Mutating a minibinder against a carboxymuconolactone decarboxylase-like protein

The starting design is a 66-residue helical minibinder that lays its second and third helices against a carboxymuconolactone decarboxylase-like domain-containing protein from candidate phyla bacteria. All structures and binding effects here are model predictions, and experiments might show otherwise.

Target: MAAVMRLGLDEIGVTELMAVTEHSRALATAAAGLLLESLDGERSLVSPVTPPVDDPGVKKLLDEIAVAVPPSMGRAEIPLLWRVLARNPHYLASTWRKEQVVMRAAAFSERDKRRTALGVSMAMRARYMIEYHTAILRAAGDGDDDLLEILGVVDHYTTLNTLSEGMQIESDIKPPA

Starting binder: SLEEKIREFVREELRKALERGENPAEAFSMAFNAAYDEFEDEIGDDYDLLYKVEQIILEVIKELQS

A model of the two together, with the target as the first chain:
């Protein structure tokens, strides 16, 4: 914690957090558009890729994802989002690798970046991505108190939107009635 | 060098995005995706290079906002 000094609002620190925010918003939007909620399991608008996979590049990426992303609530080791995106090998590769780069510790810790992603997902009411980020945070050792800190993350998200002018951090979900 | 090629490509993509009035976070995301598409064969799964691409984009955004 002490080694991860807030760089304040200098250009690099602000842009790094904005990259996390935009990546998280894009994934939440993709999940909302491509994945369908079901009480009994997983459904998707587009048929997911089902292992075994013939394409060596896709297989390698799905194997990476299986190691990196813990099972959510005891479900399959490869999240539906990534199996759906695997229908387009290029999009799978670019999206997965972008997440690895963006979430890597730099000006902000990986934990703080993942908390930001969780906060973005909650603001967008993207239930799938809320579960996704929560599973990763818990596997990294976060408890309930750590997850409750999302209010600070949401405040940072709102503050960065104000500072970046024209940054479109909007809910793609209809406003609550 | 590859880094120089990536930087020049990224600079042009970011210049165009910012001239269109895109906010810096959207410009970052678009530039990263564009760079990945353009240099996919060189990048592969080299995460150190991907991290450098991110750093280059951040540096160029700072440069263009000066």
């Amino acid at each position: 914690m002490a080694a991860v000094m807030r760089l304040g609002l200098d250009e690099i620190g602000v842009t790094e957090l904005m990259a996390v925010t935009e990546h998280s918003r894009a994934l939440a939007t993709a999940a909302a558009g491509l994945l369908l909620e079901s009480l009994d399991g997983e459904r998707s608008l587009v048929s997911p890729v089902t292992p075994p996979v013939d394409d060596p590049g896709v297989k390698k990426l799905l194997d990476e994802i299986a190691v990196a992303v813990p099972p959510s609530m005891g479900r399959a080791e490869i999240p539906l989002l990534w199996r759906v995106l695997a229908r387009n090998p290029h999009y799978l590769a670019s999206t997965w690798r972008k997440e690895q780069v963006v979430m890597r510790a730099a000006a902000f810790s990986e934990r703080d970046k993942r908390r930001t992603a969780l906060g973005v997902s909650m603001a967008m009411r993207a239930r799938y991505m809320i579960e996704y980020h929560t599973a990763i945070l818990r596997a990294a050792g976060d408890g309930d108190d750590d997850l409750l800190e999302i209010l600070g993350v949401v405040d940072h998200y709102t503050t960065l939107n104000t500072l970046s002018e024209g940054m479109q951090i909007e809910s793609d979900i209809k406003p609550p009635a | 060098s590859l880094e120089e090629k990536i930087r020049e490509f990224v600079r042009e993509e970011l210049r165009k995005a910012l001239e269109r009035g895109e906010n810096p976070a959207e410009a970052f995301s678009m530039a990263f995706n564009a760079a990945y598409d353009e240099f996919e064969d060189e990048i592969g799964d080299d995460y150190d290079l991907l991290y450098k691409v991110e750093q280059i984009i951040l540096e160029v955004i700072k440069e263009l906002q000066s």

Residues belong to the binder unless marked as the target's. Helix 2 runs from target Met18 past Lys98 to His90, while helix 3 crosses target Arg97, Val101 and Thr15. Each variant is compared with the baseline, the best design so far.

1. Q: Asn33, in helix 2, grazes target Lys98. Is Asn33→Glu predicted to strengthen or weaken binding? A: Neither; predicted binding stays about the same, and the baseline stands. Glu33 forms a salt bridge with that lysine, but the attraction may only repay the cost of shedding water.

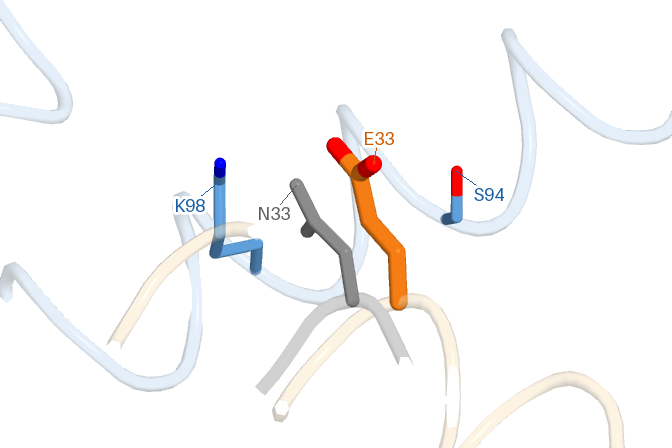
Asn33→Glu beside target Ser94 and Lys98, with the old side chain gray, the new one orange and target residues blue. Each close-up shows one of several predicted models, with close polar atoms joined by dashes; the text counts only contacts that most of the models share.

2. Q: Pro24, early in helix 2, rests on target Met18. If I introduce Pro24→Ala, does predicted binding go down? A: No, it holds steady, and proline stays. Alanine reaches the same methionine, so the ring seems dispensable.

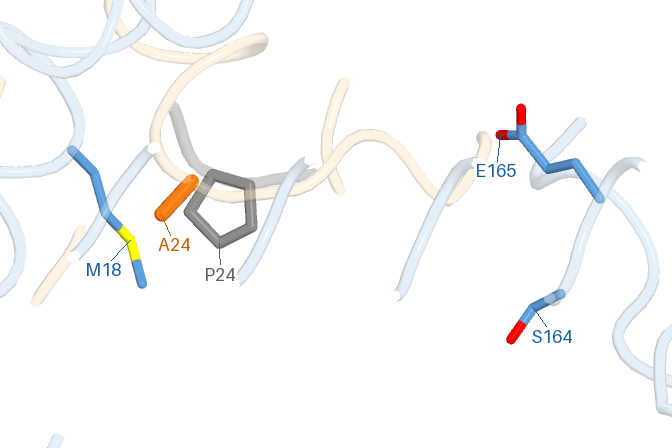
Pro24→Ala with target Met18, Ser164 and Glu165.

3. Q: In helix 2, Glu26 brushes target Glu22, and Asn33 target Lys98. True or false: Glu26→Gln/Asn33→Asp would boost predicted affinity. A: True, and this becomes the baseline. Asp33 pairs with the lysine, while Gln26 still only brushes the glutamate. Removing a like charge may help, or aspartate may fit better than glutamate at 33; neither mutation is tested alone.

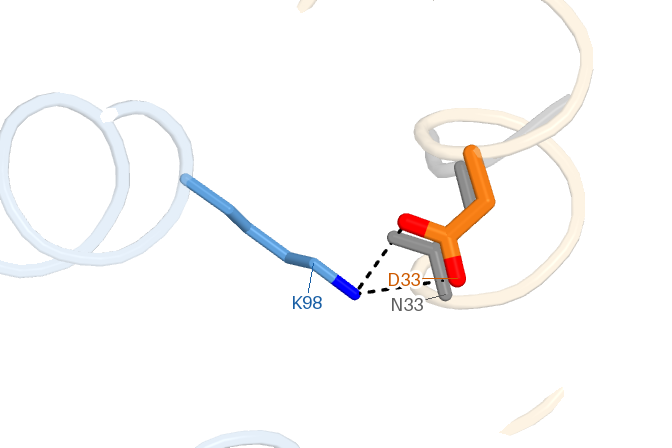
Asn33→Asp with target Lys98.

4. Q: Pro24 now has no steady contact, and Ser29, in helix 2, hydrogen-bonds to target Lys98. Is Pro24→Tyr/Ser29→Tyr likely to make the binder stickier? A: No, it is predicted to be far less sticky and is dropped. No reliable bound arrangement emerges; either large ring could crowd the interface.

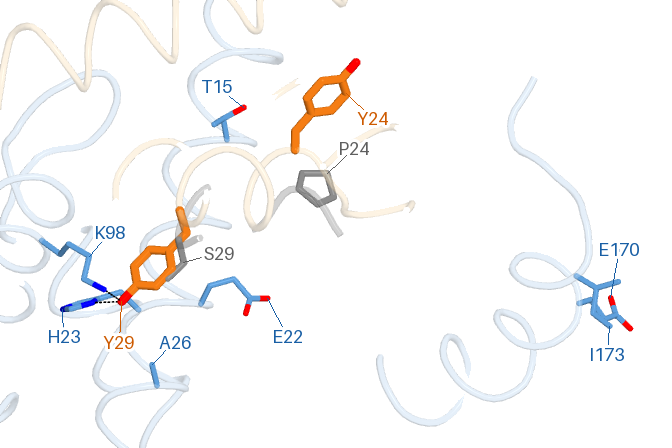
Pro24→Tyr/Ser29→Tyr near target Thr15, Glu22, His23 and Lys98.

5. Q: Ala25, in helix 2, sits against target Met18 and Glu22. Does Ala25→Gly make the modelled binder stickier? A: Yes, much stickier, and it becomes the baseline. Gly25 only skims target Met18, Ala19 and Glu22, but Asn23 now packs on that methionine and Gln26 on that glutamate. Losing the methyl group probably lets the helix settle closer.

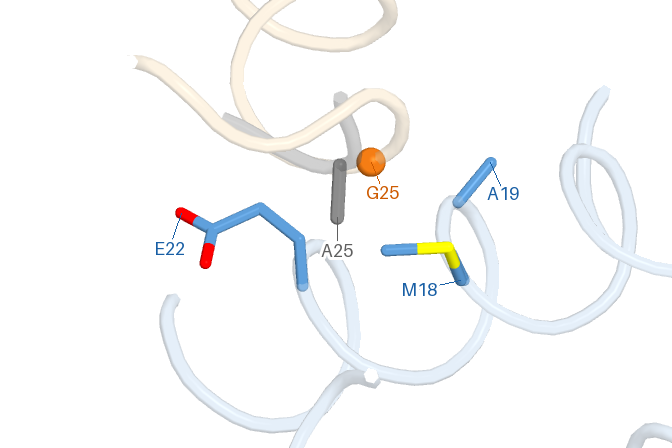
Ala25→Gly with target Met18, Ala19 and Glu22.

6. Q: Asp33 forms a salt bridge with target Lys98. For predicted binding, is Asp33→Trp an upgrade or a downgrade? A: A large downgrade, so aspartate stays. Tryptophan leans on the lysine without pairing its charge, and Tyr36 and Tyr47 lose some packing. Since neutral asparagine was tolerated earlier, bulk is probably part of the problem.

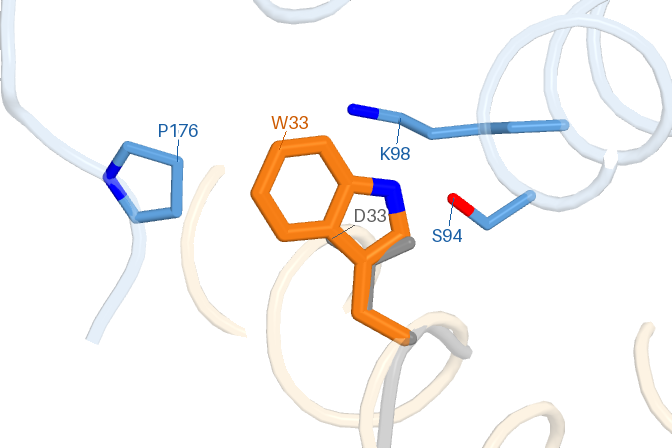
Asp33→Trp with target Ser94, Lys98 and Pro176.

7. Q: In helix 2, Phe28 contacts target Ala19 and Val102; Tyr36 covers target His90, Ala93, Ser94 and Arg97, hydrogen-bonding to the last. Is Phe28→Tyr/Tyr36→Arg predicted to strengthen or weaken binding? A: To weaken it greatly, so it is discarded. The model cannot place the binder confidently. A hydroxyl in a nonpolar spot or a positive charge beside target Arg97 could each be responsible.

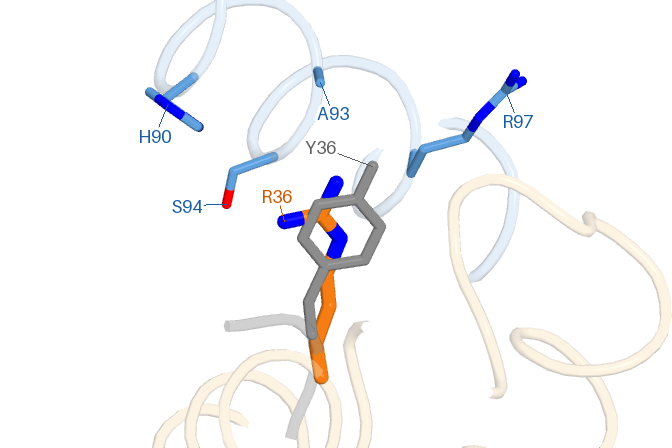
Tyr36→Arg with target His90, Ala93, Ser94 and Arg97.

8. Q: Asp37, in helix 2, hydrogen-bonds to target His90; Glu54, in helix 3, touches target Val101 and pairs with target Arg104. If I introduce Asp37→Pro/Glu54→Gln, does predicted binding go down? A: Yes, it drops, and the baseline stands. Pro37 loses the histidine, and Gln54 trades its salt bridge for a hydrogen bond to the backbone of target Val102. Proline may also distort the helix.

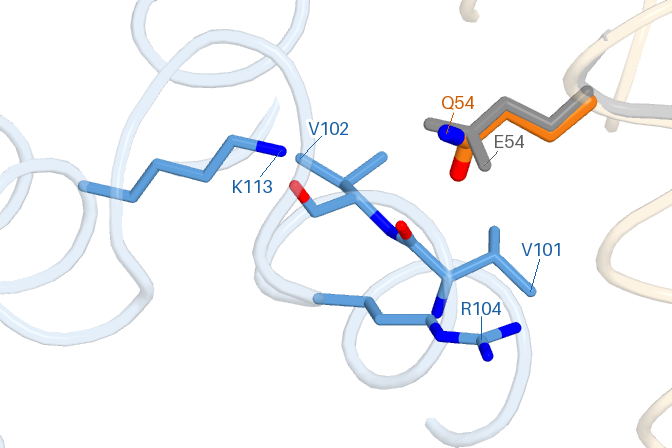
Glu54→Gln with target Val101, Val102 and Arg104.

9. Q: Phe32, in helix 2, lies across target Arg97, Lys98 and Val101. Tyr47, in helix 3, touches target Glu64, Arg97 and Gln100, hydrogen-bonding to the glutamate. True or false: Phe32→Trp/Tyr47→Glu would boost predicted affinity. A: False; it stays level, and neither is kept. Trp32 preserves the packing and hydrogen-bonds to the backbone of target Ser94, while Glu47 only grazes target Gln100. A gain may offset a loss.

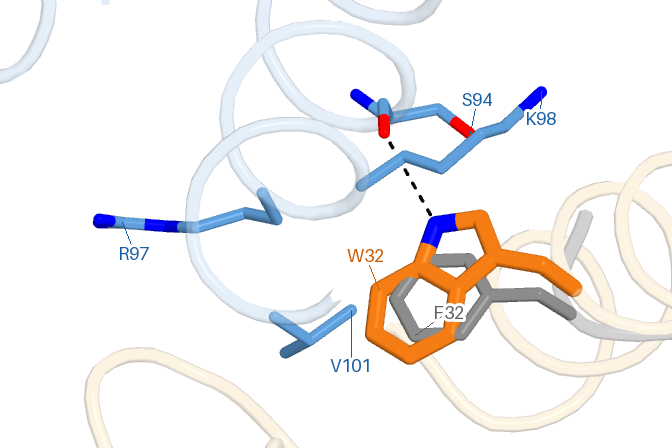
Phe32→Trp with target Ser94, Arg97, Lys98 and Val101.

10. Q: Asp37 and Glu54 hold target His90 and Arg104, respectively. In helix 3, Gln55 has no steady partner and Leu58 rests on target Ile12 and Thr15. Is Asp37→Ser/Glu54→Ala/Gln55→Asp/Leu58→Lys likely to make the binder stickier? A: Yes, it is predicted to be stickier, and all four enter the baseline. Ser37 barely reaches the histidine and Ala54 stays on target Val101. Asp55 takes over the arginine salt bridge, while Lys58 keeps the isoleucine contact and pairs with target Glu16. Better charge matching is plausible, though no mutation is isolated.

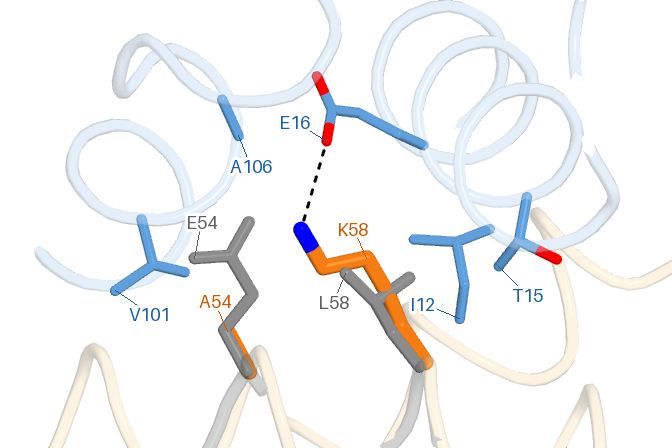
Glu54→Ala/Leu58→Lys near target Ile12, Glu16 and Val101, with the old binder laid onto the new pose.

11. Q: Ser29 bonds to target Lys98, Phe32 covers target Arg97, Lys98 and Val101, Asp55 pairs with target Arg104, and Glu59, in helix 3, grazes target Ile12. Does Ser29→Gln/Phe32→Trp/Asp55→Tyr/Glu59→Phe make the modelled binder stickier? A: No, less sticky, so it is set aside. Gln29 and Trp32 add hydrogen bonds to the target backbone, but Tyr55 finds no steady partner and Phe59 gains nothing. Losing the arginine salt bridge may outweigh the additions.

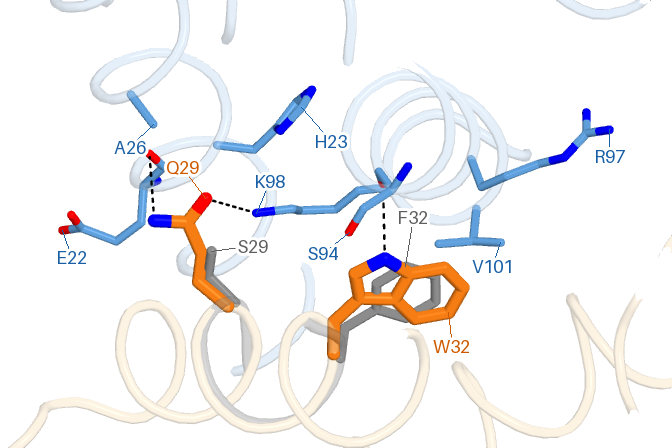
Ser29→Gln/Phe32→Trp near target Glu22, Ser94 and Lys98.

12. Q: Tyr51, in helix 3, packs against target Val101 and Arg104. For predicted binding, is Tyr51→Asn an upgrade or a downgrade? A: Neither; it is a sideways move, and tyrosine stays. Asn51 leaves the valine but hydrogen-bonds to the arginine, apparently an even trade.

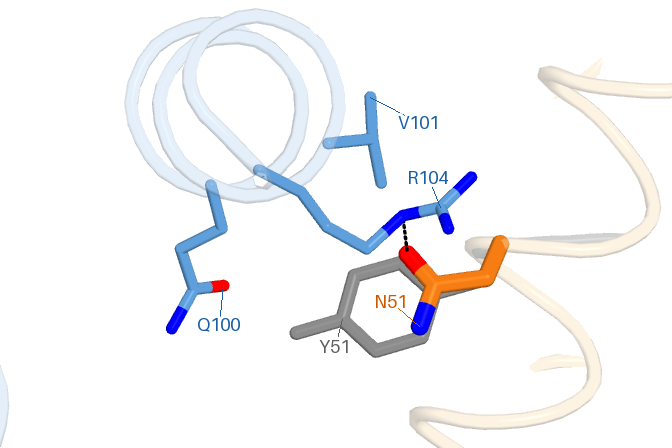
Tyr51→Asn with target Gln100, Val101 and Arg104.

13. Q: Leu50, in helix 3, rests on target Arg97. Is Leu50→Val predicted to strengthen or weaken binding? A: To weaken it, so leucine stays. Valine still touches the arginine, but Tyr36, Tyr47 and Lys58 each lose a packing contact. Shorter and less suited to helices, it may subtly shift its neighbors.

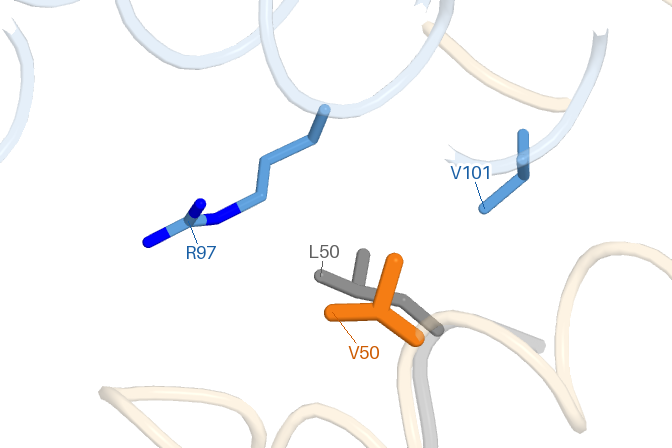
Leu50→Val with target Arg97 and Val101.

14. Q: Gly25 skims target Met18, Ala19 and Glu22, and Ser29 bonds to target Lys98. If I introduce Gly25→Tyr/Ser29→Asp, does predicted binding go down? A: Yes, it drops, and both are rejected. Asp29 gains a salt bridge to the lysine, but Tyr25 lies against target Glu11, Val14 and Met167, and Pro24 loses its packing. The ring probably displaces this end of the helix.

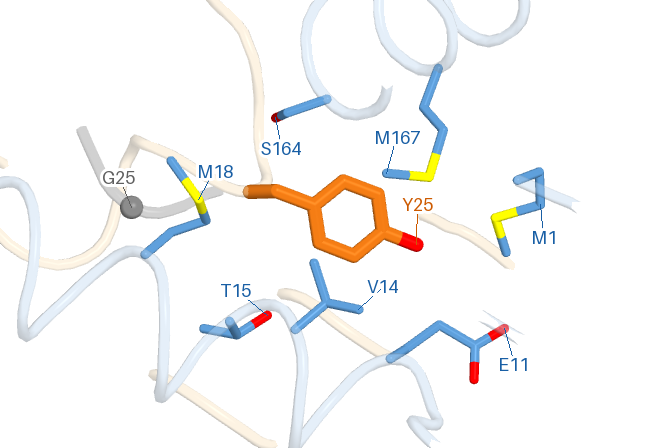
Gly25→Tyr near target Glu11, Val14, Met18 and Met167, with the old binder laid onto the new pose.

15. Q: Leu18, in helix 1, has no steady target contact. In the loops, Asn23 grazes target Ser164 and Asp45 pairs with target Lys60; Tyr51 touches target Val101 and Arg104. True or false: Leu18→Gln/Asn23→Tyr/Asp45→Tyr/Tyr51→Leu would boost predicted affinity. A: False; it falls sharply, and the baseline stands. With no trustworthy docked structure, the cause is unclear. Removing the loop's charge or disturbing the binder's fold could contribute.

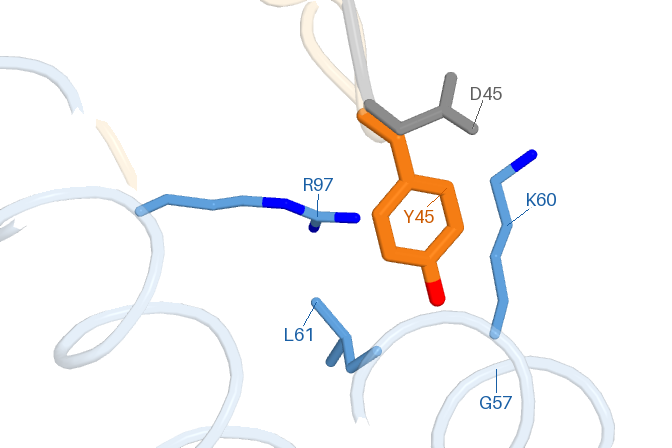
Asp45→Tyr near target Lys60, Leu61 and Arg97, with the variant laid onto the earlier design's pose.

16. Q: Phe32 spans target Arg97, Lys98 and Val101. Is Phe32→Ala likely to make the binder stickier? A: No, it is predicted to be far less sticky, so phenylalanine stays. Alanine reaches only the lysine, and neighboring contacts rearrange. The ring probably fills a central space, as tryptophan also could.

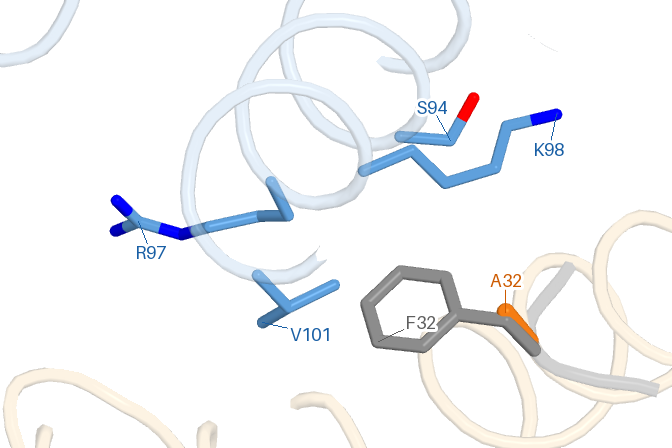
Phe32→Ala with target Ser94, Arg97, Lys98 and Val101.

17. Q: Leu18 and loop residue Glu22 have no steady target contacts. Glu40, in helix 2, hydrogen-bonds to target His90, and Leu50 touches target Arg97. Does Leu18→Lys/Glu22→Arg/Glu40→Ala/Leu50→Phe make the modelled binder stickier? A: No, less sticky, and none is kept. Phe50 additionally reaches target Gln100 and Val101, but Ala40 loses the histidine, and Lys18 and Arg22 make no lasting contact. The lost bond or changes within the binder may outweigh the extra packing.

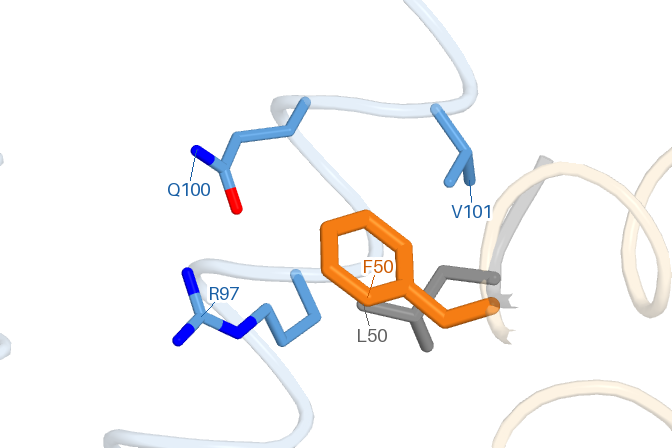
Leu50→Phe with target Arg97, Gln100 and Val101.

18. Q: Gly25 skims target Met18, Ser37 grazes target His90, Tyr47 bonds to target Glu64, and Tyr51 touches target Val101 and Arg104. For predicted binding, is Gly25→Phe/Ser37→Thr/Tyr47→Arg/Tyr51→Leu an upgrade or a downgrade? A: A downgrade, so the baseline stands. Phe25 packs on target Met18 and Thr21, and Thr37 bonds to the histidine. However, Leu51 leaves the valine and Arg47 sits near target Arg104. Repulsion there or crowding at 25 could explain the decline.

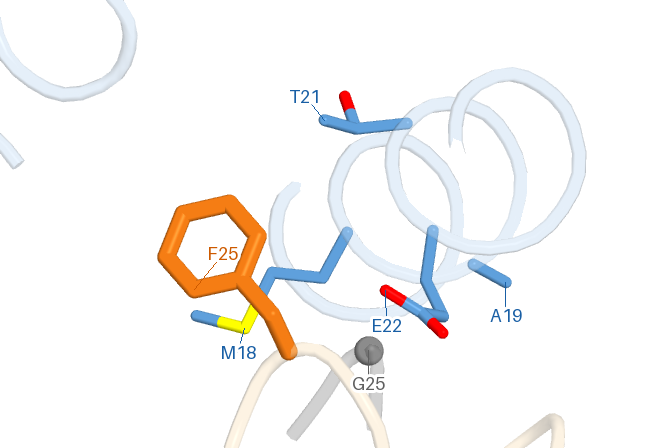
Gly25→Phe with target Met18, Ala19, Thr21 and Glu22.

The best design is variant 10, carrying Ala25→Gly/Glu26→Gln/Asn33→Asp/Asp37→Ser/Glu54→Ala/Gln55→Asp/Leu58→Lys. It has a confidently modelled interface and is predicted to bind far better than the start.

Best binder: SLEEKIREFVREELRKALERGENPGQAFSMAFDAAYSEFEDEIGDDYDLLYKVADIIKEVIKELQS

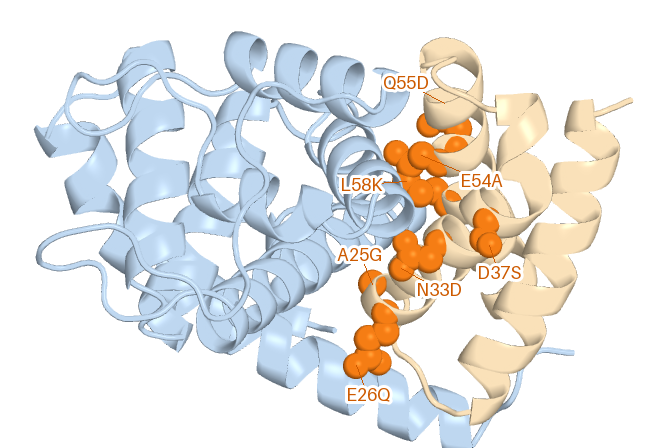
The whole final complex, target pale blue and binder pale orange, with side chains that differ from the start as orange spheres.

For this target, the predictions favor an aromatic ring at binder position 32, over target Arg97, Lys98 and Val101, glycine at 25 beside target Met18, and leucine over valine at 50. Phe28 and Tyr36 flank the central ring and appear worth keeping, though they were only mutated together. Around this core, the favored design matches charges: Asp33 to target Lys98, Asp45 to target Lys60, Asp55 to target Arg104 and Lys58 to target Glu16. Alanine at 24 and asparagine at 51 are tolerated.

The predictions disfavor emptying position 32 or putting tryptophan at 33. On weaker evidence from combined mutations, they also disfavor large rings at 25, proline within helix 2 and positive charges facing the target's arginines. An added salt bridge or hydrogen bond does not by itself ensure better predicted binding.